The target is a STAS/SEC14 domain-containing protein from Maricaulis.

Target sequence: MEGVDMRIHGSVLEIRTEGERTHANGSSAANTFESFLLAMDPPGVLFDIRGAHYVFSDLEWQERARSLARMCQGRLMTVVDREDQSEQTRAVLDIHTERGGRGRAFRSRAKALEWMRDMLAQA

Starting nanobody, numbered sequentially along the chain: DVQLVESGGGLVQAGGSLGLSCAASGTIRMVLRTGWYRQAPGKQREMVATSNVFGKATYADSAKGRFTISRDNAKNTVYLQMNSLKPEDTAVYYCNYIEPQPGLGMKDYWGQGTQVTVSS

The predicted pose of the binder on its target:
Amino acid sequence: MEGVDMRIHGSVLEIRTEGERTHANGSSAANTFESFLLAMDPPGVLFDIRGAHYVFSDLEWQERARSLARMCQGRLMTVVDREDQSEQTRAVLDIHTERGGRGRAFRSRAKALEWMRDMLAQA
Amino acid sequence: DVQLVESGGGLVQAGGSLGLSCAASGTIRMVLRTGWYRQAPGKQREMVATSNVFGKATYADSAKGRFTISRDNAKNTVYLQMNSLKPEDTAVYYCNYIEPQPGLGMKDYWGQGTQVTVSS
């Protein structure tokens, strides 16, 4: 799947998305991500979206945000974003938090990873 | 180029125990998940136990409390300890490894299987 990479940092699965993301290629990516997530079953997921440019309507983005939150339910979530992506990030994290999840936004990948390590180390 | 070799199967009386092992040969850079599956004659292959890259084990309901999956990363080997065996555990047991591929792809590797037969 083009424009999507993964890395593992301790207990954290990092997903980095780059390039133009449309609703059409977003549906294919969501299926691939769900299969990968089921195989990995990570306790925490970091989404680095700073390299992505989403060409989604508000409705399409809300549907994607609900899907991502559902797939990550029960997992610690962070989003590493640019300032101009704050609405997109909030849509996902608000749903995740409303469902009892813990999640947070960061501008820095390193700070996100540090926070996740601390949170996942708490019993 | 990766080959998985299961061993440890055999014939055992109900209530007995068996330990299965699966050694991977060839080059695998990283394993996302490994597991044991089984297939009885005329039935579909079913999951028995899996262990992910983070060390979390998951068991089928039929295996919980009786079977234990474990790994030796230095030997690229995964084990299944089976206790309190029942005739319905009779099946060919297969090990499975999942390796990541570019773009969130996944590749499954399967062994050829080892027979477990539990007599009453």
């Amino acid at each position: 799947m083009e424009g999507v990479d993964m890395r593992i940092h301790g207990s954290v699965l990092e997903i980095r998305t780059e390039g133009e993301r449309t609703h059409a290629n977003g549906s294919s990516a969501a299926n691939t991500f769900e299969s990968f997530l089921l195989a990995m079953d990570p306790p925490g997921v970091l989404f680095d979206i700073r390299g992505a440019h989403y060409v989604f309507s508000d409705l399409e983005w809300q549907e994607r945000a609900r899907s991502l939150a559902r797939m990550c339910q029960g997992r610690l979530m962070t989003v590493v974003d640019r300032e101009d992506q704050s609405e997109q990030t909030r849509a996902v994290l608000d749903i995740h938090t409303e469902r009892g999840g813990r999640g947070r936004a960061f501008r820095s990948r390193a700070k996100a990873l540090e926070w996740m390590r601390d949170m996942l180390a708490q019993a | 180029d990766v080959q998985l070799v299961e061993s440890g199967g055999g014939l055992v009386q109900a209530g007995g125990s068996l330990g299965l092992s699966c050694a991977a040969s060839g080059t695998i850079r990283m394993v996302l998940r490994t597991g044991w599956y089984r297939q009885a004659p005329g039935k579909q292959r079913e999951m028995v136990a899996t262990s992910n890259v983070f060390g979390k084990a998951t068991y089928a309901d039929s295996a919980k409390g009786r079977f234990t999956i474990s790994r030796d990363n230095a030997k690229n080997t995964v084990y299944l300890q089976m206790n309190s065996l029942k005739p319905e555990d009779t099946a060919v047991y297969y090990c499975n490894y999942i390796e990541p591929q570019p773009g969130l792809g996944m590749k499954d590797y399967w062994g050829q299987g080892t027979q477990v037969t539990v007599s009453s």

None of these binders was made or assayed, so every structure and every effect on binding is a computed prediction.

## Mutant 1: V53Y and F54P

For V53Y with F54P, both in CDR2, predicted binding was lower than for the starting design. F54 had lain across the target's I8, G10, S11, M40, P42 and P43, whereas proline reached only S11. Y53 kept valine's contacts with target I8 and M40 and added G10. Losing the broad aromatic surface at 54 was the likelier cause, and the starting sequence remained the working design.

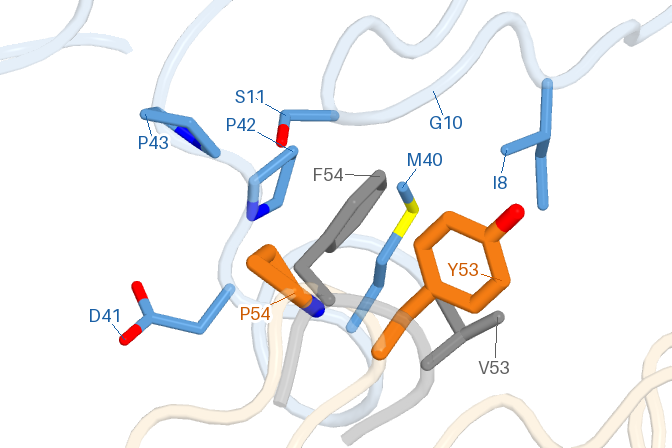
F54P and V53Y near target I8, M40 and P42, with old side chains gray, new ones orange and target residues blue. The close-ups each come from a single predicted structure, whose polar contacts are dashed; the text goes by what most predictions agree on, which may be fewer bonds.

## Mutant 2: I98M, L104I and M106R

With the CDR3 mutations I98M, L104I and M106R, binding was expected to fall far below that of the working design. No reliable complex emerged. I98 had only grazed target A39, but L104 had nestled among the target's M1, V4, M6, I15, F33 and F36, and M106 had rested on its S35, F36 and A39. Reshaping the leucine or bringing a charge to this largely nonpolar surface could each have been costly.

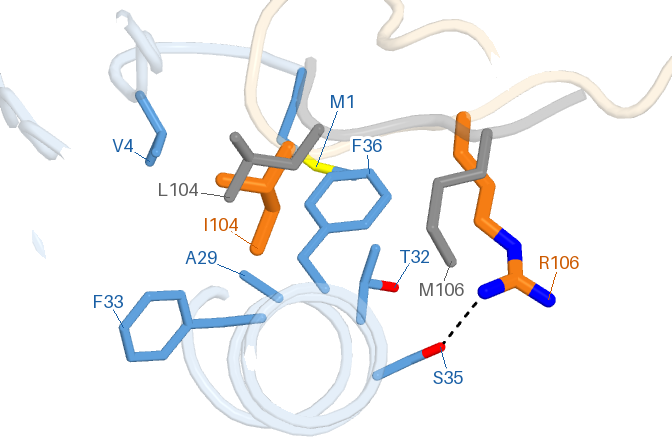
L104I and M106R beside target V4, F33, S35 and F36.

## Mutant 3: F54Y and G103H

The next change, F54Y with G103H, loosened the binder's predicted hold. Y54 gained a hydrogen bond to the backbone of target G10 but no longer touched I8. In CDR3, H103 leaned against target M1 in place of glycine's backbone hydrogen bond to it. The binder's V53 also lost I8, and L104 lost M1. The new polar contact apparently did not repay these losses.

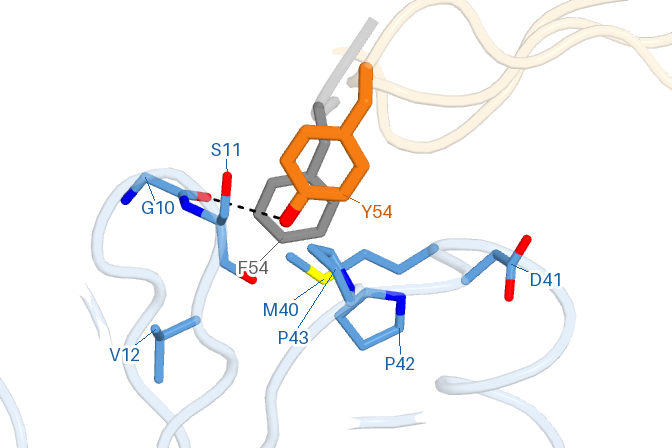
F54Y among target G10, S11, M40, P42 and P43.

## Mutant 4: M106I

For M106I alone, modelled binding was higher. Isoleucine stayed on the target's helical S35 and F36 but gave up A39, which the binder's L32 and I98 now contacted. Binder R33 also gained a hydrogen bond to the backbone of target L38, although V53 lost I8 and L104 lost M1. The shorter, stiffer side chain may have let its neighbors settle against the helix. This mutant became the working design.

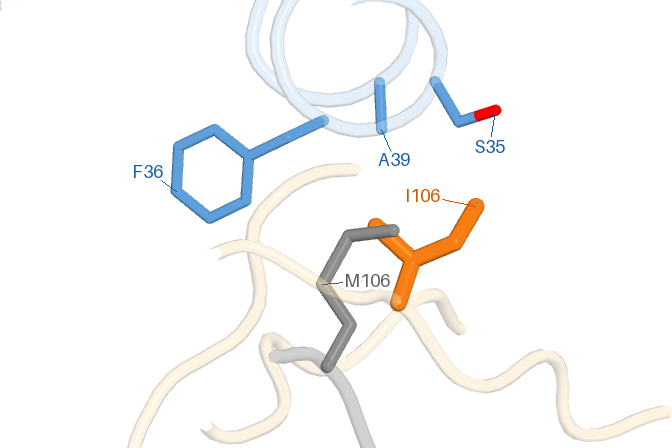
M106I against target S35, F36 and A39.

## Mutant 5: E99M, P100A and G105R

Once E99M, P100A and G105R were added to CDR3, binding was expected to increase again. A100 sat against target F36, which proline had only brushed. Position 99 made no lasting contact before or after, and R105 merely skimmed F36. Binder V53 regained target I8, while I98 lost A39 and L104 lost I15 and F33. These mixed shifts did not clearly explain the gain or single out a mutation. All three were carried forward.

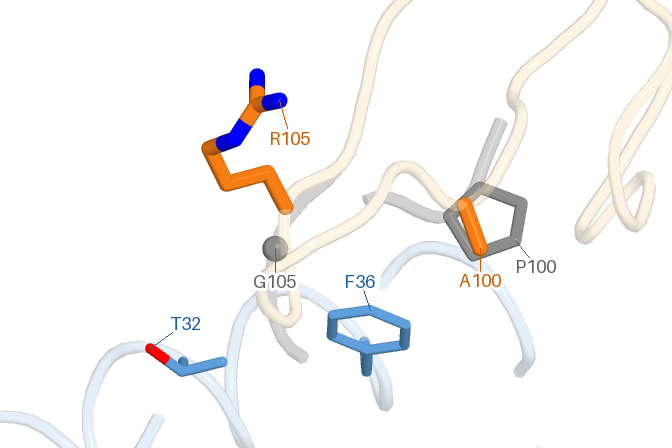
P100A and G105R near target T32 and F36.

## Mutant 6: L32W

Changing CDR1 by L32W left the predicted hold far looser than the working design's. Leucine had fitted against the target's F36, A39 and M40, a nonpolar stretch of helix. With tryptophan the binder could not be placed with any certainty, suggesting that the indole was too bulky for this spot. L32 stayed.

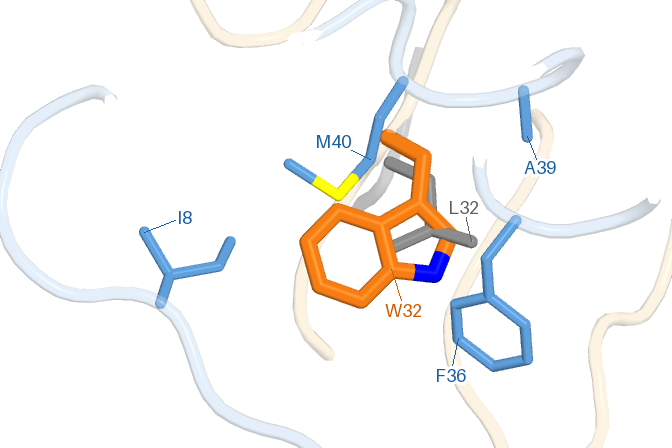
L32W facing target F36, A39 and M40.

## Mutant 7: R33Y

For R33Y, also in CDR1, computed binding was much lower, and there was no dependable model of the complex. Arginine had lain along target A39 and hydrogen-bonded to the backbone of L38. Its long, flexible side chain is well suited to reaching carbonyls near the end of a helix, which a rigid tyrosine probably could not do in the same way. R33 was retained.

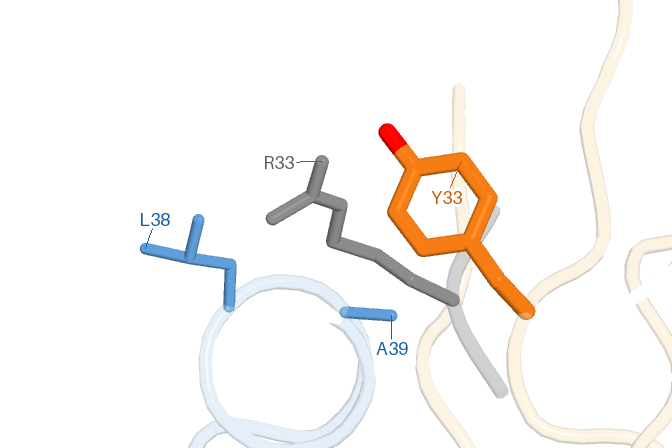
R33Y next to target L38 and A39.

## Mutant 8: F54G, I98L and G103L

With F54G, I98L and G103L together, binding was expected to drop sharply. Glycine reduced the wide footprint of F54 to a glancing touch on target S11. The binder also lost R33's hydrogen bond to L38 and the salt bridge from its K56 to target D41. L103 remained marginal at target M1. Closer contact of L98 with target A39, and of binder M30 with M6, R7 and F36, did not compensate, so suspicion fell again on the missing ring.

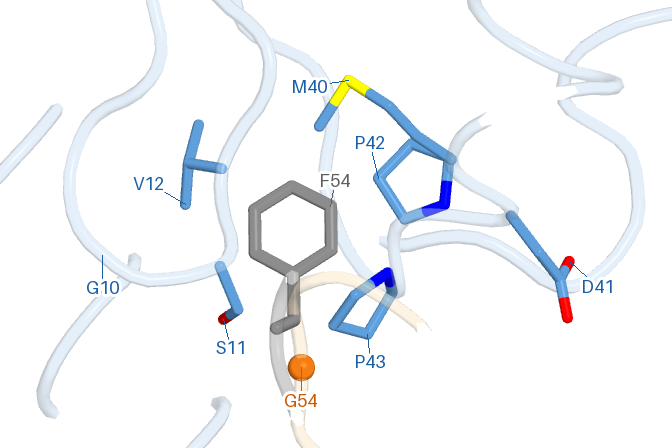
F54G opposite target S11, M40, P42 and P43.

## Mutant 9: L32A, R33L and F54V

The combination of L32A, R33L and F54V greatly weakened the predicted hold and gave no trustworthy binding mode. Alanine offered less surface to target F36, A39 and M40, leucine's side chain could not hydrogen-bond to L38, and valine was small for the area F54 had covered. Any of these could have contributed.

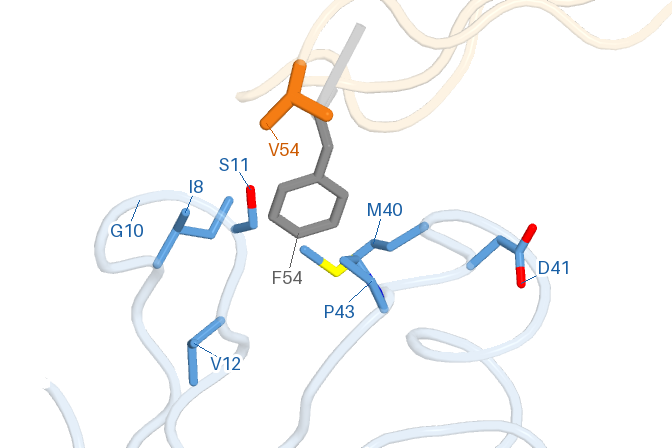
F54V near target I8, S11, M40 and P43, with the mutant superimposed on the working design's pose.

## Mutant 10: I28L, L104G and R105K

For I28L, L104G and R105K, predicted binding was lower. Position 28 in CDR1 made no persistent contact either way, and K105 brushed target F36 just as arginine had. The main difference was at 104, where leucine had contacted the target's M1, V4, M6 and F36, and glycine only skirted M1, T32 and F36. Vacating that hydrophobic patch probably outweighed a new contact between binder N52 and target M40.

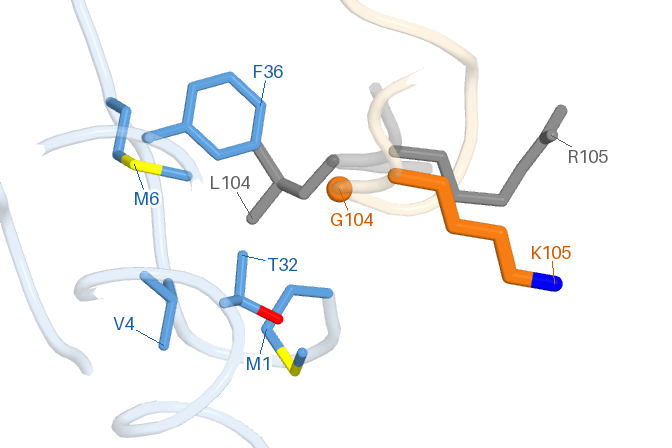
L104G and R105K near target M1, V4, M6 and F36.

## Mutant 11: L32F and K56R

When L32F was paired with K56R, binding was expected to decrease relative to the working design. F32 met the same target residues as leucine, and R56 in CDR2 kept the salt bridge to target D41 while adding a hydrogen bond to its backbone. However, binder R33 slipped off A39 and V53 off I8. The larger side chains may have nudged their neighbors away, though the contacts did not show which was responsible.

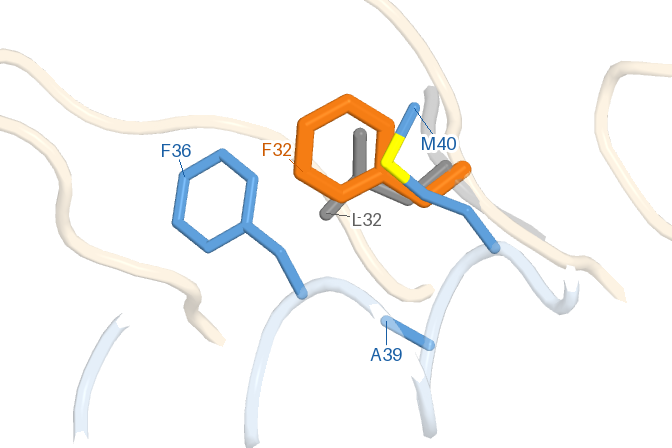
L32F against target F36, A39 and M40.

## Mutant 12: L32S, R33L and N52K

Introducing L32S, R33L and N52K made the modelled hold much looser, with no credible docked arrangement. Serine put a small polar group where leucine had met the nonpolar helix face, and R33's hydrogen-bonding group was again removed. In CDR2, N52 had hydrogen-bonded to the backbone of target M40 and D41, a close approach that a long, charged lysine might not accommodate. These effects could not be separated.

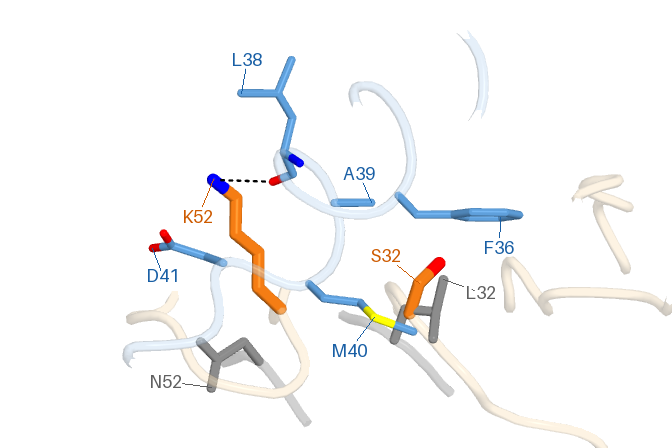
N52K and L32S near target F36, A39, M40 and D41.

## Mutant 13: A57L, A100G and I106L

For A57L, A100G and I106L, predicted binding held about steady. Position 57 in CDR2 had no stable contact as either residue, and L106 covered target S35 and F36 as isoleucine had. G100 lost alanine's contact with F36, suggesting that this contact mattered little, unless another mutation offset its loss. The working design was kept.

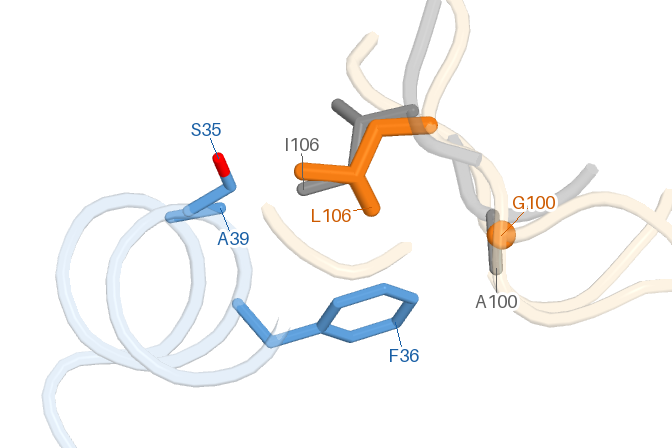
I106L and A100G beside target S35, F36 and A39.

## Mutant 14: M30E, I98F and G103L

With M30E, I98F and G103L, binding was expected to decline steeply. M30 in CDR1 had rested on I8 in a target strand, and glutamate scarcely reached it. F98 only grazed target A39, like isoleucine, and L103 lost glycine's faint contact with M1. A charge beside a hydrophobic residue, or lost flexibility at 103, may have hurt, but these modest contact changes did not account for so large a fall.

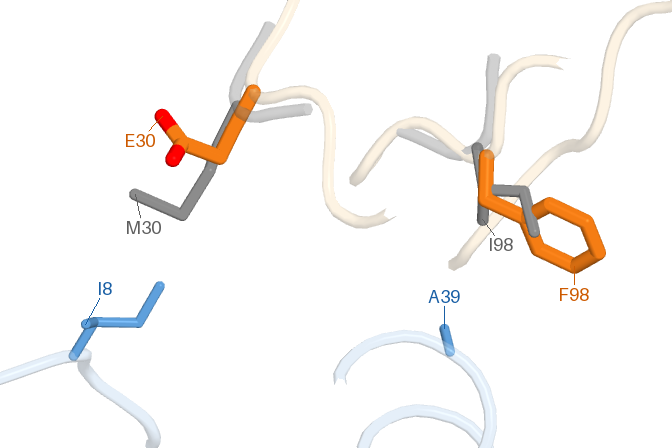
M30E and I98F with target I8 and A39.

## Mutant 15: N52T and V53I

The CDR2 change of N52T with V53I tightened the predicted hold. Threonine gave up asparagine's hydrogen bonds to the backbone of target M40 and D41 and lay against M40 instead. I53 kept valine's contacts with target I8 and M40 using a slightly larger side chain, and binder R33 gained a hydrogen bond to the backbone of A39. A snugger nonpolar fit around M40 plausibly explained the gain, though neither mutation was tried alone. Both were kept.

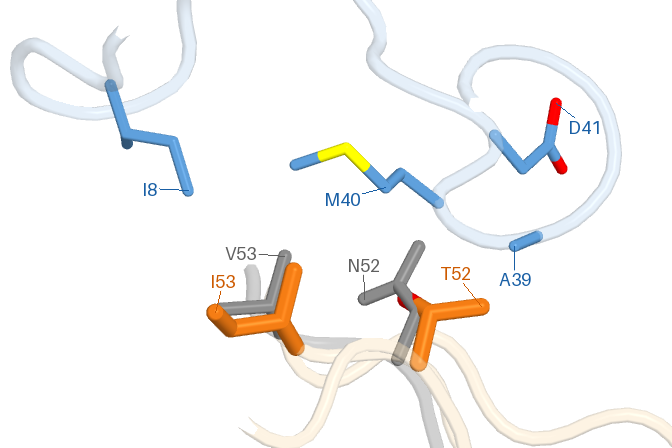
N52T and V53I near target I8, A39, M40 and D41.

## What the target wants

Mutant 15 was the best design overall, carrying N52T, V53I, E99M, P100A, G105R and M106I. Its interface was confidently modelled, and its predicted binding was far stronger than that of the starting nanobody.

Final sequence: DVQLVESGGGLVQAGGSLGLSCAASGTIRMVLRTGWYRQAPGKQREMVATSTIFGKATYADSAKGRFTISRDNAKNTVYLQMNSLKPEDTAVYYCNYIMAQPGLRIKDYWGQGTQVTVSS

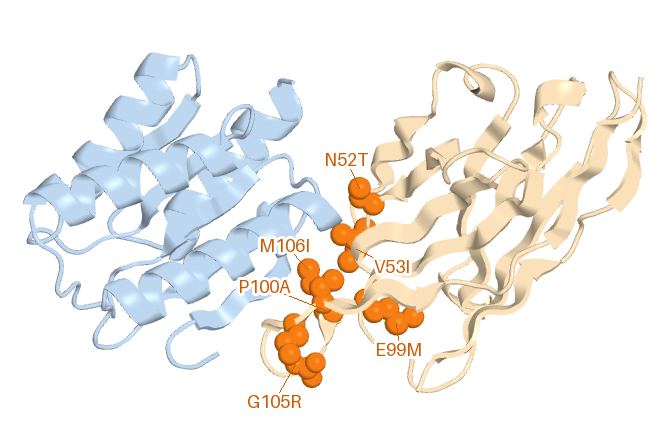
The final complex, with the target pale blue, the binder pale orange and side chains that differ from the start shown as orange spheres.

The predictions favored a mostly hydrophobic binder surface of closely matched size. Along the target's helix, that meant leucine at binder position 32 against F36, A39 and M40, and isoleucine or leucine at 106 against S35 and F36. Leucine at 104 covered target M1, V4, M6 and F36, with A100 a seemingly minor addition on F36. In CDR2, T52 and I53 suited target M40, and phenylalanine at 54 spanned I8, S11, M40, P42 and P43. The favored polar anchors were binder R33, reaching the backbone of target L38 and A39, and K56, paired with D41.

The clearest things to avoid, by these predictions, were tryptophan at 32 and tyrosine at 33, each very damaging alone. Mutants that replaced F54, L104 or G103, shrank L32, or put a charge at 30, 52 or 106 also fared worse, though always alongside other mutations. Extra hydrogen bonds were not reliably favored when nonpolar contacts were lost with them.